Researcher: The target is ribosome-binding factor A from Mycoplasmatota, and the binder is a nanobody.

Target sequence: MRSIPAARREEHLKQVLGIIIEGLDDKDLIFPSIIDIRLSNDLSVAKVFVSFFKKPNKGLEKLVSATNYIKKQLALYLKWRKIPNIIFKLDEVMEEGLKIDMIIKNIQSEKKPNI

Starting nanobody: EVQLVESGGGLVQAGGSLRLFCAASGFTVSEYTMAWLRQAPGKRREWVADILPFGITVYADSVKDRFTISRDNAKNTVSLQMNSLKPEDTAIYFCAREPEEPGDSDDDIDADFDYWGQGTQVTVSS

In silico complex, binder last:
Amino acid sequence: MRSIPAARREEHLKQVLGIIIEGLDDKDLIFPSIIDIRLSNDLSVAKVFVSFFKKPNKGLEKLVSATNYIKKQLALYLKWRKIPNIIFKLDEVMEEGLKIDMIIKNIQSEKKPNI
Amino acid sequence: EVQLVESGGGLVQAGGSLRLFCAASGFTVSEYTMAWLRQAPGKRREWVADILPFGITVYADSVKDRFTISRDNAKNTVSLQMNSLKPEDTAIYFCAREPEEPGDSDDDIDADFDYWGQGTQVTVSS
């Protein structure tokens, strides 16, 4: 069970990150949504699970490339002594869907009749 | 001297509304994260809502969409609008201030805050 202070910090991060990501106004970020945030016990690392309406790999790539900018904006809003390192990940369900799609494509590619 | 004084508590029927006020002196509320917490008899103190310096608001799941934290900078007050009240909302409600550079706090929500008001009782009857 995460401590109540850590859960409160996760809600701070979720709200502020939502505002920052929405403010990016990037056409490749198609309806991004923060699904969950997991802070490490020492609060040095935050895993941010995101989803997108479309093009999740492109959207994730954009967030990763903007990570330094996002950290600078977090520092302005939160006033924490140290801002955690931000690691963006696709939501677990979305990741499983992408893996299943890859497996299906590989199976179909291997079954192509050529001889 | 930093002081926080809560007011606005009382008895209200389930489904009703109540507005709490926290008057601050000795500091400017807009420069700090301000919070509401509550404590029911025999239970640990529970975090309810925060308002951050830029006016960003954050809520515990149990009160989301029913409670609204707000700030009046001219009066140096923080308020909590409580709608759709339930008997389980019965508690003493506290206003608290987070220190300017909050560090990590272990285990105890009370350690996140450096100043507290005396509390105001809210009782929700069925």
């Amino acid at each position: 069970m995460r401590s109540i202070p850590a859960a409160r910090r996760e809600e701070h991060l979720k709200q502020v990150l939502g505002i920052i990501i929405e403010g990016l106004d990037d056409k490749d970020l198609i309806f991004p949504s923060i699904i969950d945030i997991r802070l490490s016990n020492d609060l040095s690392v935050a895993k941010v699970f995101v989803s997108f309406f479309k093009k999740p790999n492109k959207g994730l790539e954009k967030l990763v490339s903007a990570t330094n900018y996002i950290k600078k904006q977090l520092a302005l809003y939160l006033k924490w002594r140290k801002i955690p390192n931000i690691i963006f990940k696709l939501d677990e369900v979305m990741e499983e869907g992408l893996k299943i799609d890859m497996i299906i494509k590989n199976i179909q590619s291997e079954k192509k009749p050529n001889i | 001297e930093v002081q926080l004084v809560e007011s606005g508590g009382g008895l209200v029927q389930a489904g009703g509304s109540l507005r709490l006020f926290c008057a601050a002196s000795g500091f400017t509320v807009s420069e700090y994260t301000m919070a509401w917490l509550r404590q029911a008899p025999g239970k640990r103190r529970e975090w309810v809502a925060d308002i951050l310096p830029f006016g960003i608001t954050v809520y515990a799941d149990s009160v989301k969409d029913r409670f609204t934290i707000s700030r009046d900078n001219a009066k140096n007050t923080v308020s909590l609008q409580m709608n759709s009240l339930k008997p389980e909302d019965t508690a003493i409600y506290f206003c608290a201030r987070e220190p300017e550079e909050p560090g990590d706090s272990d285990d105890d929500i009370d350690a996140d805050f450096d100043y507290w008001g005396q509390g105001t009782q809210v009782t929700v009857s069925s």

What is the site like?

Modeller: It spans an arginine-bearing helix near the target's N-terminus, the end of another helix, and nearby loops. All structures and shifts in binding here are computed predictions, unconfirmed by experiment. Numbering is sequential along each chain, with no antibody scheme. Each mutant is compared with the parent sequence, the best nanobody so far.

Researcher: In CDR2, Val58 rests against target Glu11, His12 and Gln15. What does Val58Ile do?

Modeller: It ranks worse. Isoleucine meets the same residues, so its extra methyl group may crowd the helix.

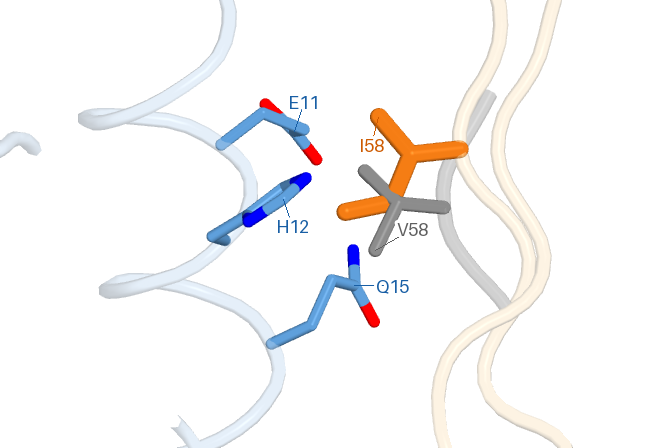
Val58Ile beside target Glu11, His12 and Gln15, with the old side chain gray, the new one orange and target residues blue. Here and below, any dashes link polar atoms that lie close in one sampled model; the description keeps to bonds found in a majority of the models.

Researcher: Binder Phe54 touches target Tyr77, and Asp112 in CDR3 forms a salt bridge with target Arg8. How about Phe54Tyr/Asp112Glu?

Modeller: The ranking is about level. Tyr54 keeps its partner, Glu112 reaches target Pro5 and pairs with Arg8 and Arg9, and binder Pro102 meets target Trp80. The added contacts bring no evident benefit.

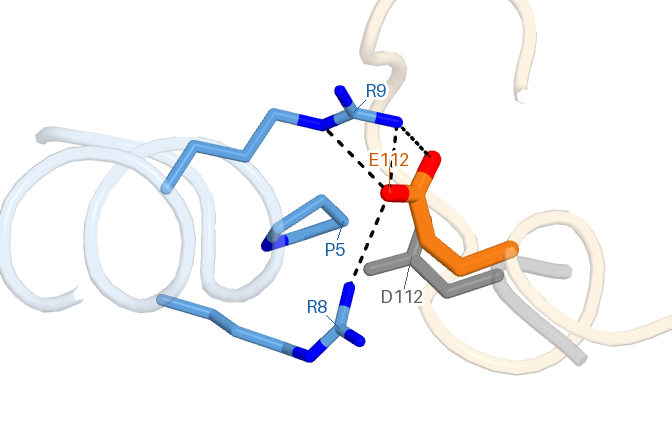
Asp112Glu with target Pro5, Arg8 and Arg9.

Researcher: Asp106, in CDR3, has no lasting contact with the target. What about Asp106Leu?

Modeller: This mutant ranks better and becomes the parent sequence. Leucine lies against target Pro5, Ala6, Asn41 and Leu43, and its backbone hydrogen-bonds to Ser3. Binder Glu101 also gains a backbone hydrogen bond with target Lys79. Leucine probably covers a largely nonpolar patch where burying a charge is costly.

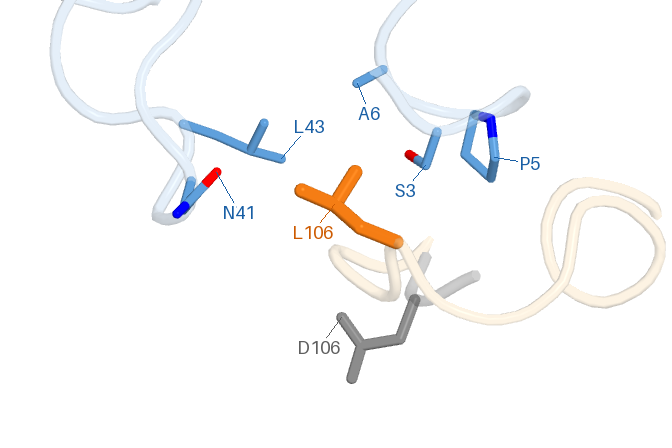
Asp106Leu with target Ser3, Pro5, Ala6, Asn41 and Leu43.

Researcher: And Phe54His, replacing the ring against target Tyr77?

Modeller: It ranks about the same. Histidine still touches Tyr77, so a smaller, more polar ring seems adequate.

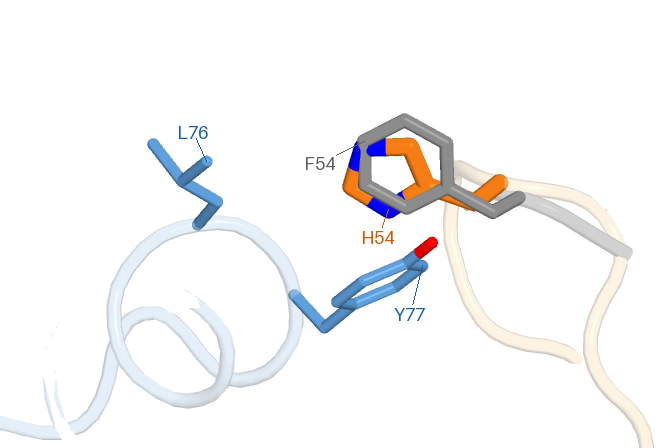
Phe54His near target Leu76 and Tyr77.

Researcher: Ile109 in CDR3 sits on target Ile4 and Pro5. How does Ile109Tyr fare?

Modeller: Worse. Tyrosine keeps only Pro5. Binder Pro102 gains target Arg9, but binder Glu101 and Asp104 lose target Lys79 and Leu43, respectively. The bulky ring may displace the loop.

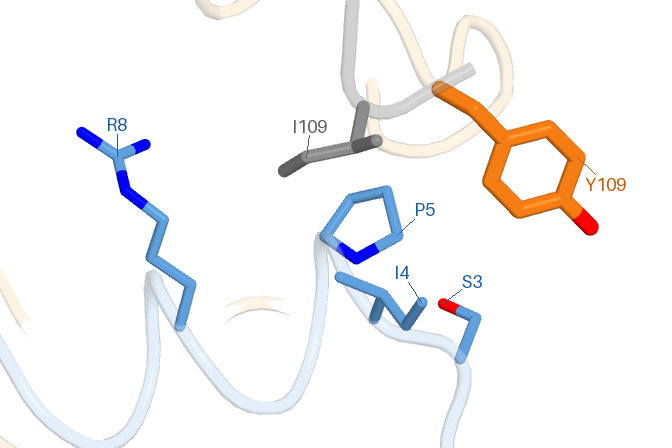
Ile109Tyr with target Ser3, Ile4, Pro5 and Arg8.

Researcher: Binder Leu52 contacts target His12, and binder Pro102 contacts target Trp80. What happens with Leu52Pro/Pro102Gln?

Modeller: The pair ranks far worse. Pro52 hardly reaches His12, while Gln102 touches target Arg9 and Trp80, hydrogen-bonding to the latter. Binder Glu101 trades its Lys79 bond for a salt bridge to target Arg81, Leu106 gains target Arg9, and Asp104 loses target Leu43. Proline may distort CDR2, but neither change is seen alone.

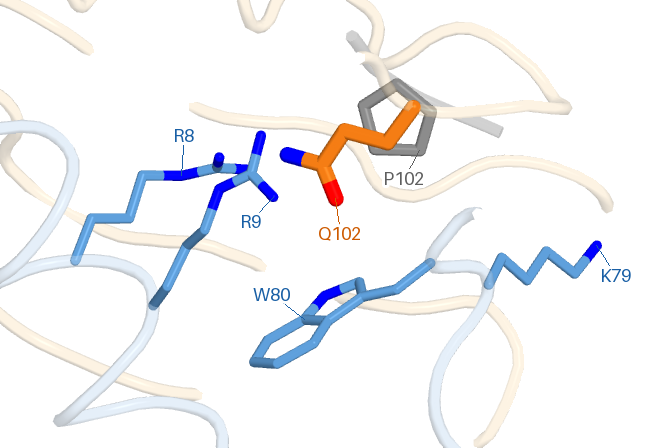
Pro102Gln with target Arg8, Arg9, Lys79 and Trp80.

Researcher: What does Phe54Tyr do by itself, at the contact with target Tyr77?

Modeller: It leaves the ranking essentially unchanged. The contact persists, and the hydroxyl apparently adds little.

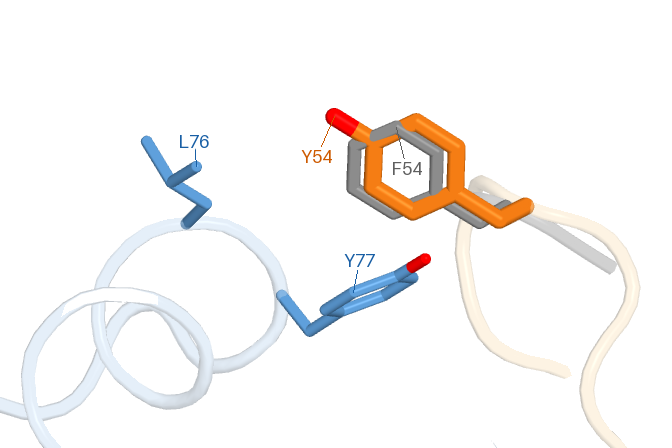
Phe54Tyr near target Leu76 and Tyr77.

Researcher: How about Val58Gln, where valine meets target Glu11, His12 and Gln15?

Modeller: That ranks far worse. The mutant cannot be placed reliably on the target, so its contacts are unknown. A longer, polar side chain may fit poorly against the helix.

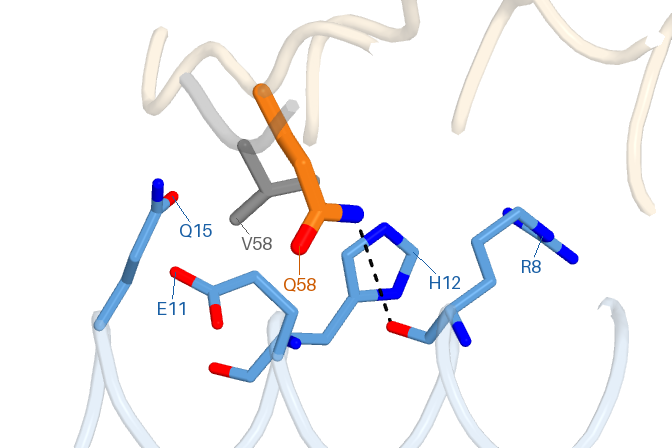
Val58Gln with target Arg8, Glu11, His12 and Gln15.

Researcher: Next door in CDR2, Thr57 only grazes target Gln15. What about Thr57Ser?

Modeller: It roughly ties with the parent sequence. Serine is just as peripheral, suggesting that the methyl group matters little.

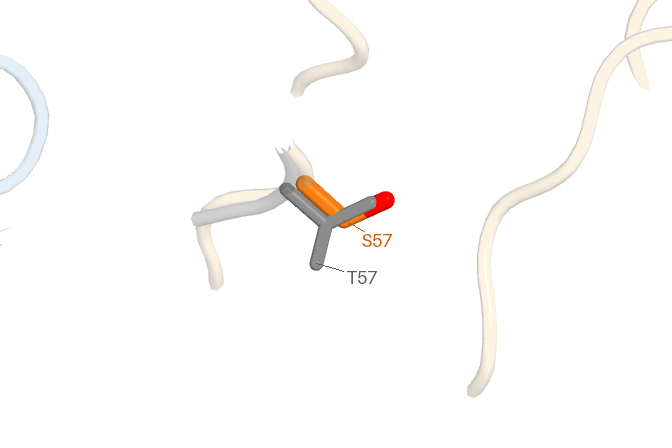
Thr57Ser, with no target residue close enough to be drawn.

Researcher: Glu101 in CDR3 shares a backbone hydrogen bond with target Lys79. What comes of Glu101Ile?

Modeller: It ranks better and is carried forward. Ile101 leans on target Arg81 in place of that bond, and binder Asp104 loses target Leu43. Arginine's hydrocarbon stem may offer isoleucine a useful nonpolar surface.

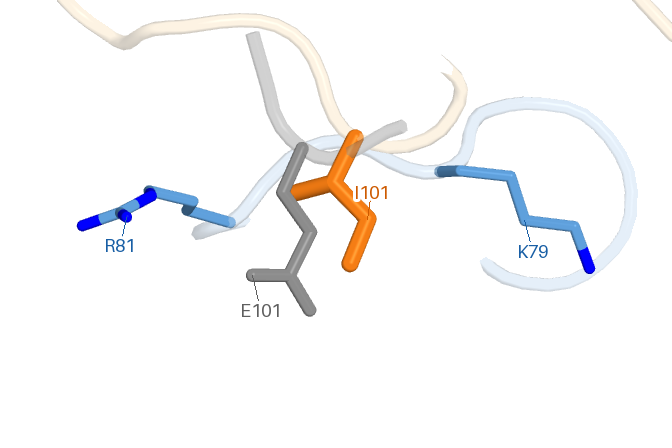
Glu101Ile with target Lys79 and Arg81.

Researcher: And Ile101Val, shortening the side chain on target Arg81?

Modeller: The ranking hardly moves. Valine also reaches Arg81, so a smaller branched side chain seems sufficient. The parent sequence keeps isoleucine.

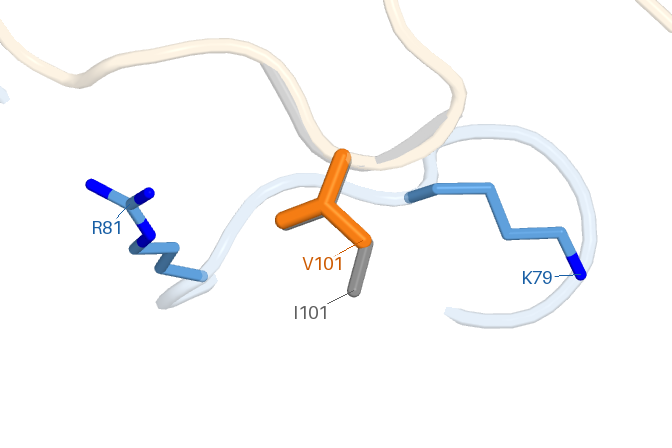
Ile101Val with target Lys79 and Arg81.

Researcher: Binder Leu106 covers target Pro5, Ala6, Asn41 and Leu43, and bonds to Ser3. What does Leu106Asp do?

Modeller: Restoring aspartate ranks far worse. Only the backbone bond to Ser3 survives, which supports side-chain packing as the source of leucine's advantage.

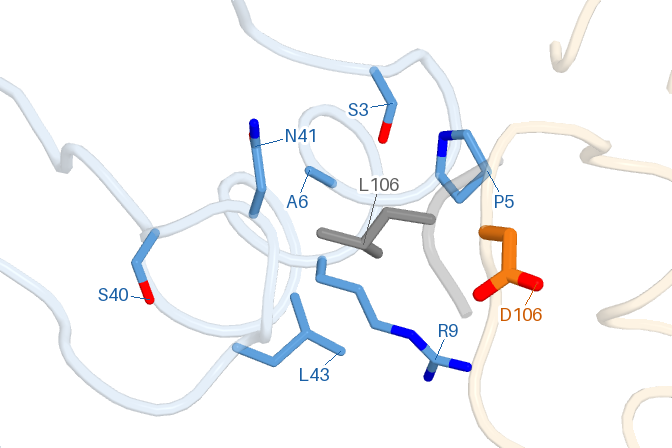
Leu106Asp with target residues including Ser3, Pro5, Ala6, Asn41 and Leu43.

Researcher: What about Val58Leu, at valine's contact with target Glu11, His12 and Gln15?

Modeller: This mutant ranks far worse. Leucine retains those partners, but binder Ile56 loses target Tyr77. As with isoleucine and glutamine, extra size is the likely problem, here perhaps shifting CDR2.

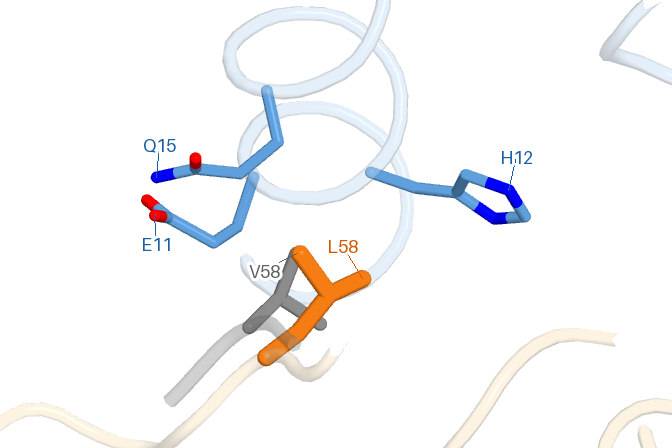
Val58Leu with target Glu11, His12 and Gln15.

Researcher: Glu98 in CDR3 makes a salt bridge with target Arg8. How does Glu98Leu rank?

Modeller: Far worse. Leucine scarcely reaches Arg8, and binder Asp50 shifts its packing from target Arg8 to His12. Depriving the arginine of a countercharge probably explains the drop.

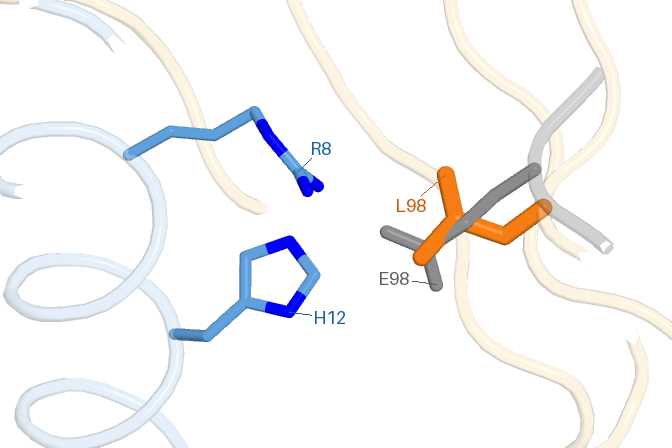
Glu98Leu with target Arg8 and His12.

Researcher: Phe54Gly/Val58Leu alters the ring on target Tyr77 and the valine on target Glu11, His12 and Gln15. What follows?

Modeller: Together they rank far worse. Gly54 has no stable contact, Leu58 loses target Glu11, and binder Ile56 loses target Ile19 and Tyr77. Binder Pro102 and Leu106 gain target Arg9, and Leu106's backbone bond moves from target Ser3 to Asn41. Val58Leu ranks far worse alone, so glycine's share is unclear.

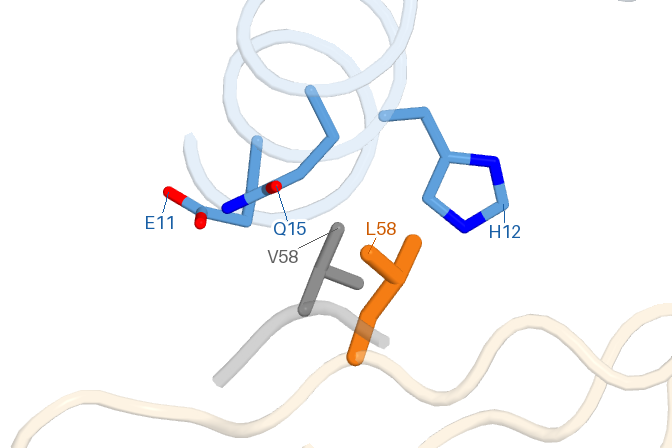
Val58Leu in the double mutant, with target Glu11, His12 and Gln15.

Researcher: With binder Phe54 on target Tyr77 and binder Pro102 on target Trp80, what does Phe54Lys/Pro102Leu do?

Modeller: It ranks better, and both changes enter the parent sequence. Lys54 stays against Tyr77. Leu102 touches target Arg9 and Trp80 and makes backbone-to-backbone hydrogen bonds with Lys79 and Arg81. Binder Asp104 regains target Leu43, Leu106 gains target Arg9, and Asp50's packing moves from target Arg8 to His12. Replacing proline frees a backbone NH, which may help the loops pair, though neither change can be credited separately.

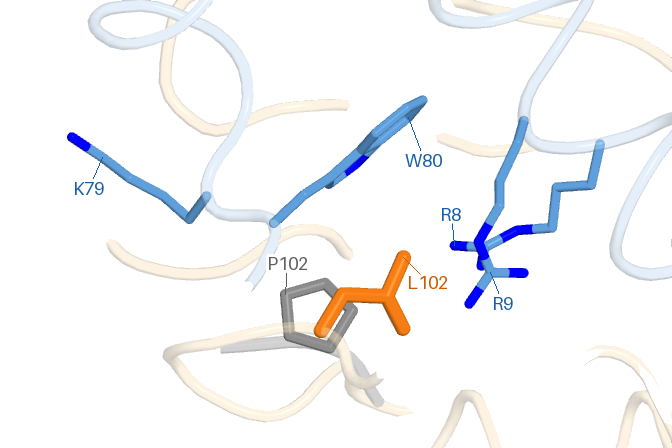
Pro102Leu with target Arg8, Arg9, Lys79 and Trp80.

Researcher: Thr33 in CDR1 just brushes target Arg8 and His12. What about Thr33Asn?

Modeller: There is little difference in rank. Asparagine only skims His12, so this position probably contributes little.

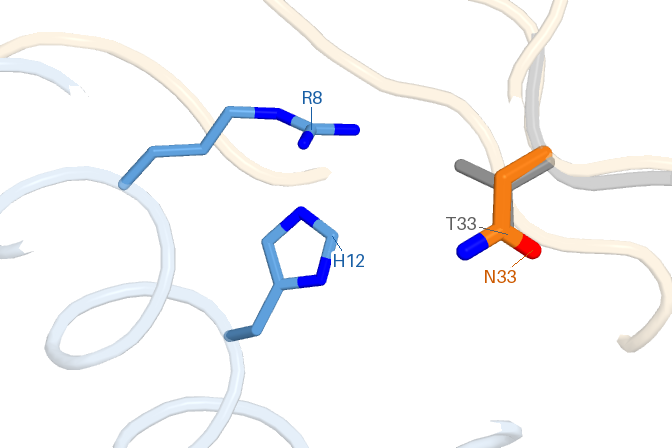
Thr33Asn with target Arg8 and His12.

Researcher: Binder Asp104 lies against target Leu43 and Arg81, while binder Asp112 forms salt bridges with target Arg8 and Arg9. How does Asp104Thr/Asp112Thr do?

Modeller: It ranks worse. Thr104 makes only glancing contacts, including with target Leu43, and Thr112 merely grazes Arg8. The lost salt bridges are a plausible cause, but either change could contribute.

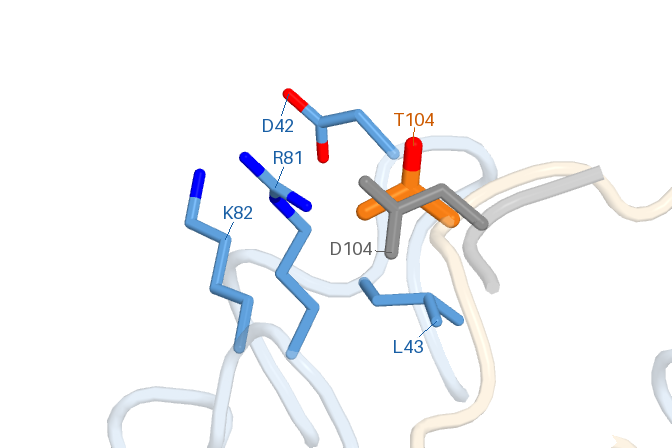
Asp104Thr with target Asp42, Leu43, Arg81 and Lys82.

Researcher: Which design ranks best overall?

Modeller: The one carrying Phe54Lys/Glu101Ile/Pro102Leu/Asp106Leu. It ranks far better than the start, and its interface is predicted with confidence.

Its sequence is: EVQLVESGGGLVQAGGSLRLFCAASGFTVSEYTMAWLRQAPGKRREWVADILPKGITVYADSVKDRFTISRDNAKNTVSLQMNSLKPEDTAIYFCAREPEILGDSLDDIDADFDYWGQGTQVTVSS

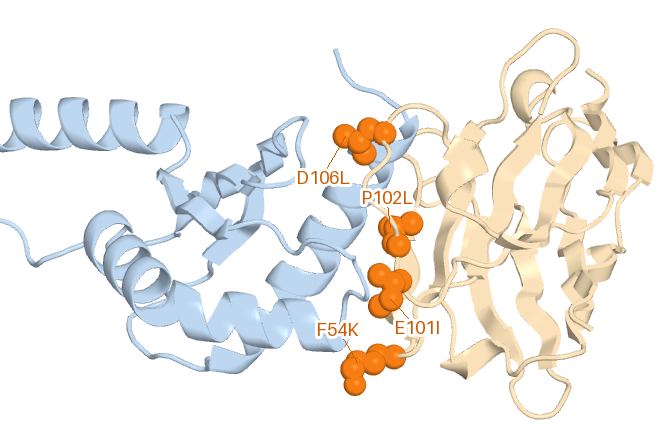
The final complex, with the target pale blue, the binder pale orange and side chains that differ from the start as orange spheres.

Researcher: What does this target want from a binder?

Modeller: The predictions favor acidic side chains around target Arg8 and Arg9. Binder Asp50, Glu98 and Asp112 supply them, with the clearest evidence for Glu98. Elsewhere in CDR3 they favor aliphatic side chains: Leu106 on the patch around target Pro5 and Leu43, Ile109 on target Ile4 and Pro5, and isoleucine or valine at 101 against target Arg81. Leu102, favored together with Lys54, adds backbone pairing with the target's loop.

In CDR2, they favor a small valine at 58 against the helix, while position 54 accepts several side chains that reach target Tyr77. They argue against enlarging binder Val58, putting tyrosine at 109 or aspartate at 106, combining Pro52 with Gln102, and removing the acids that face the target's arginines.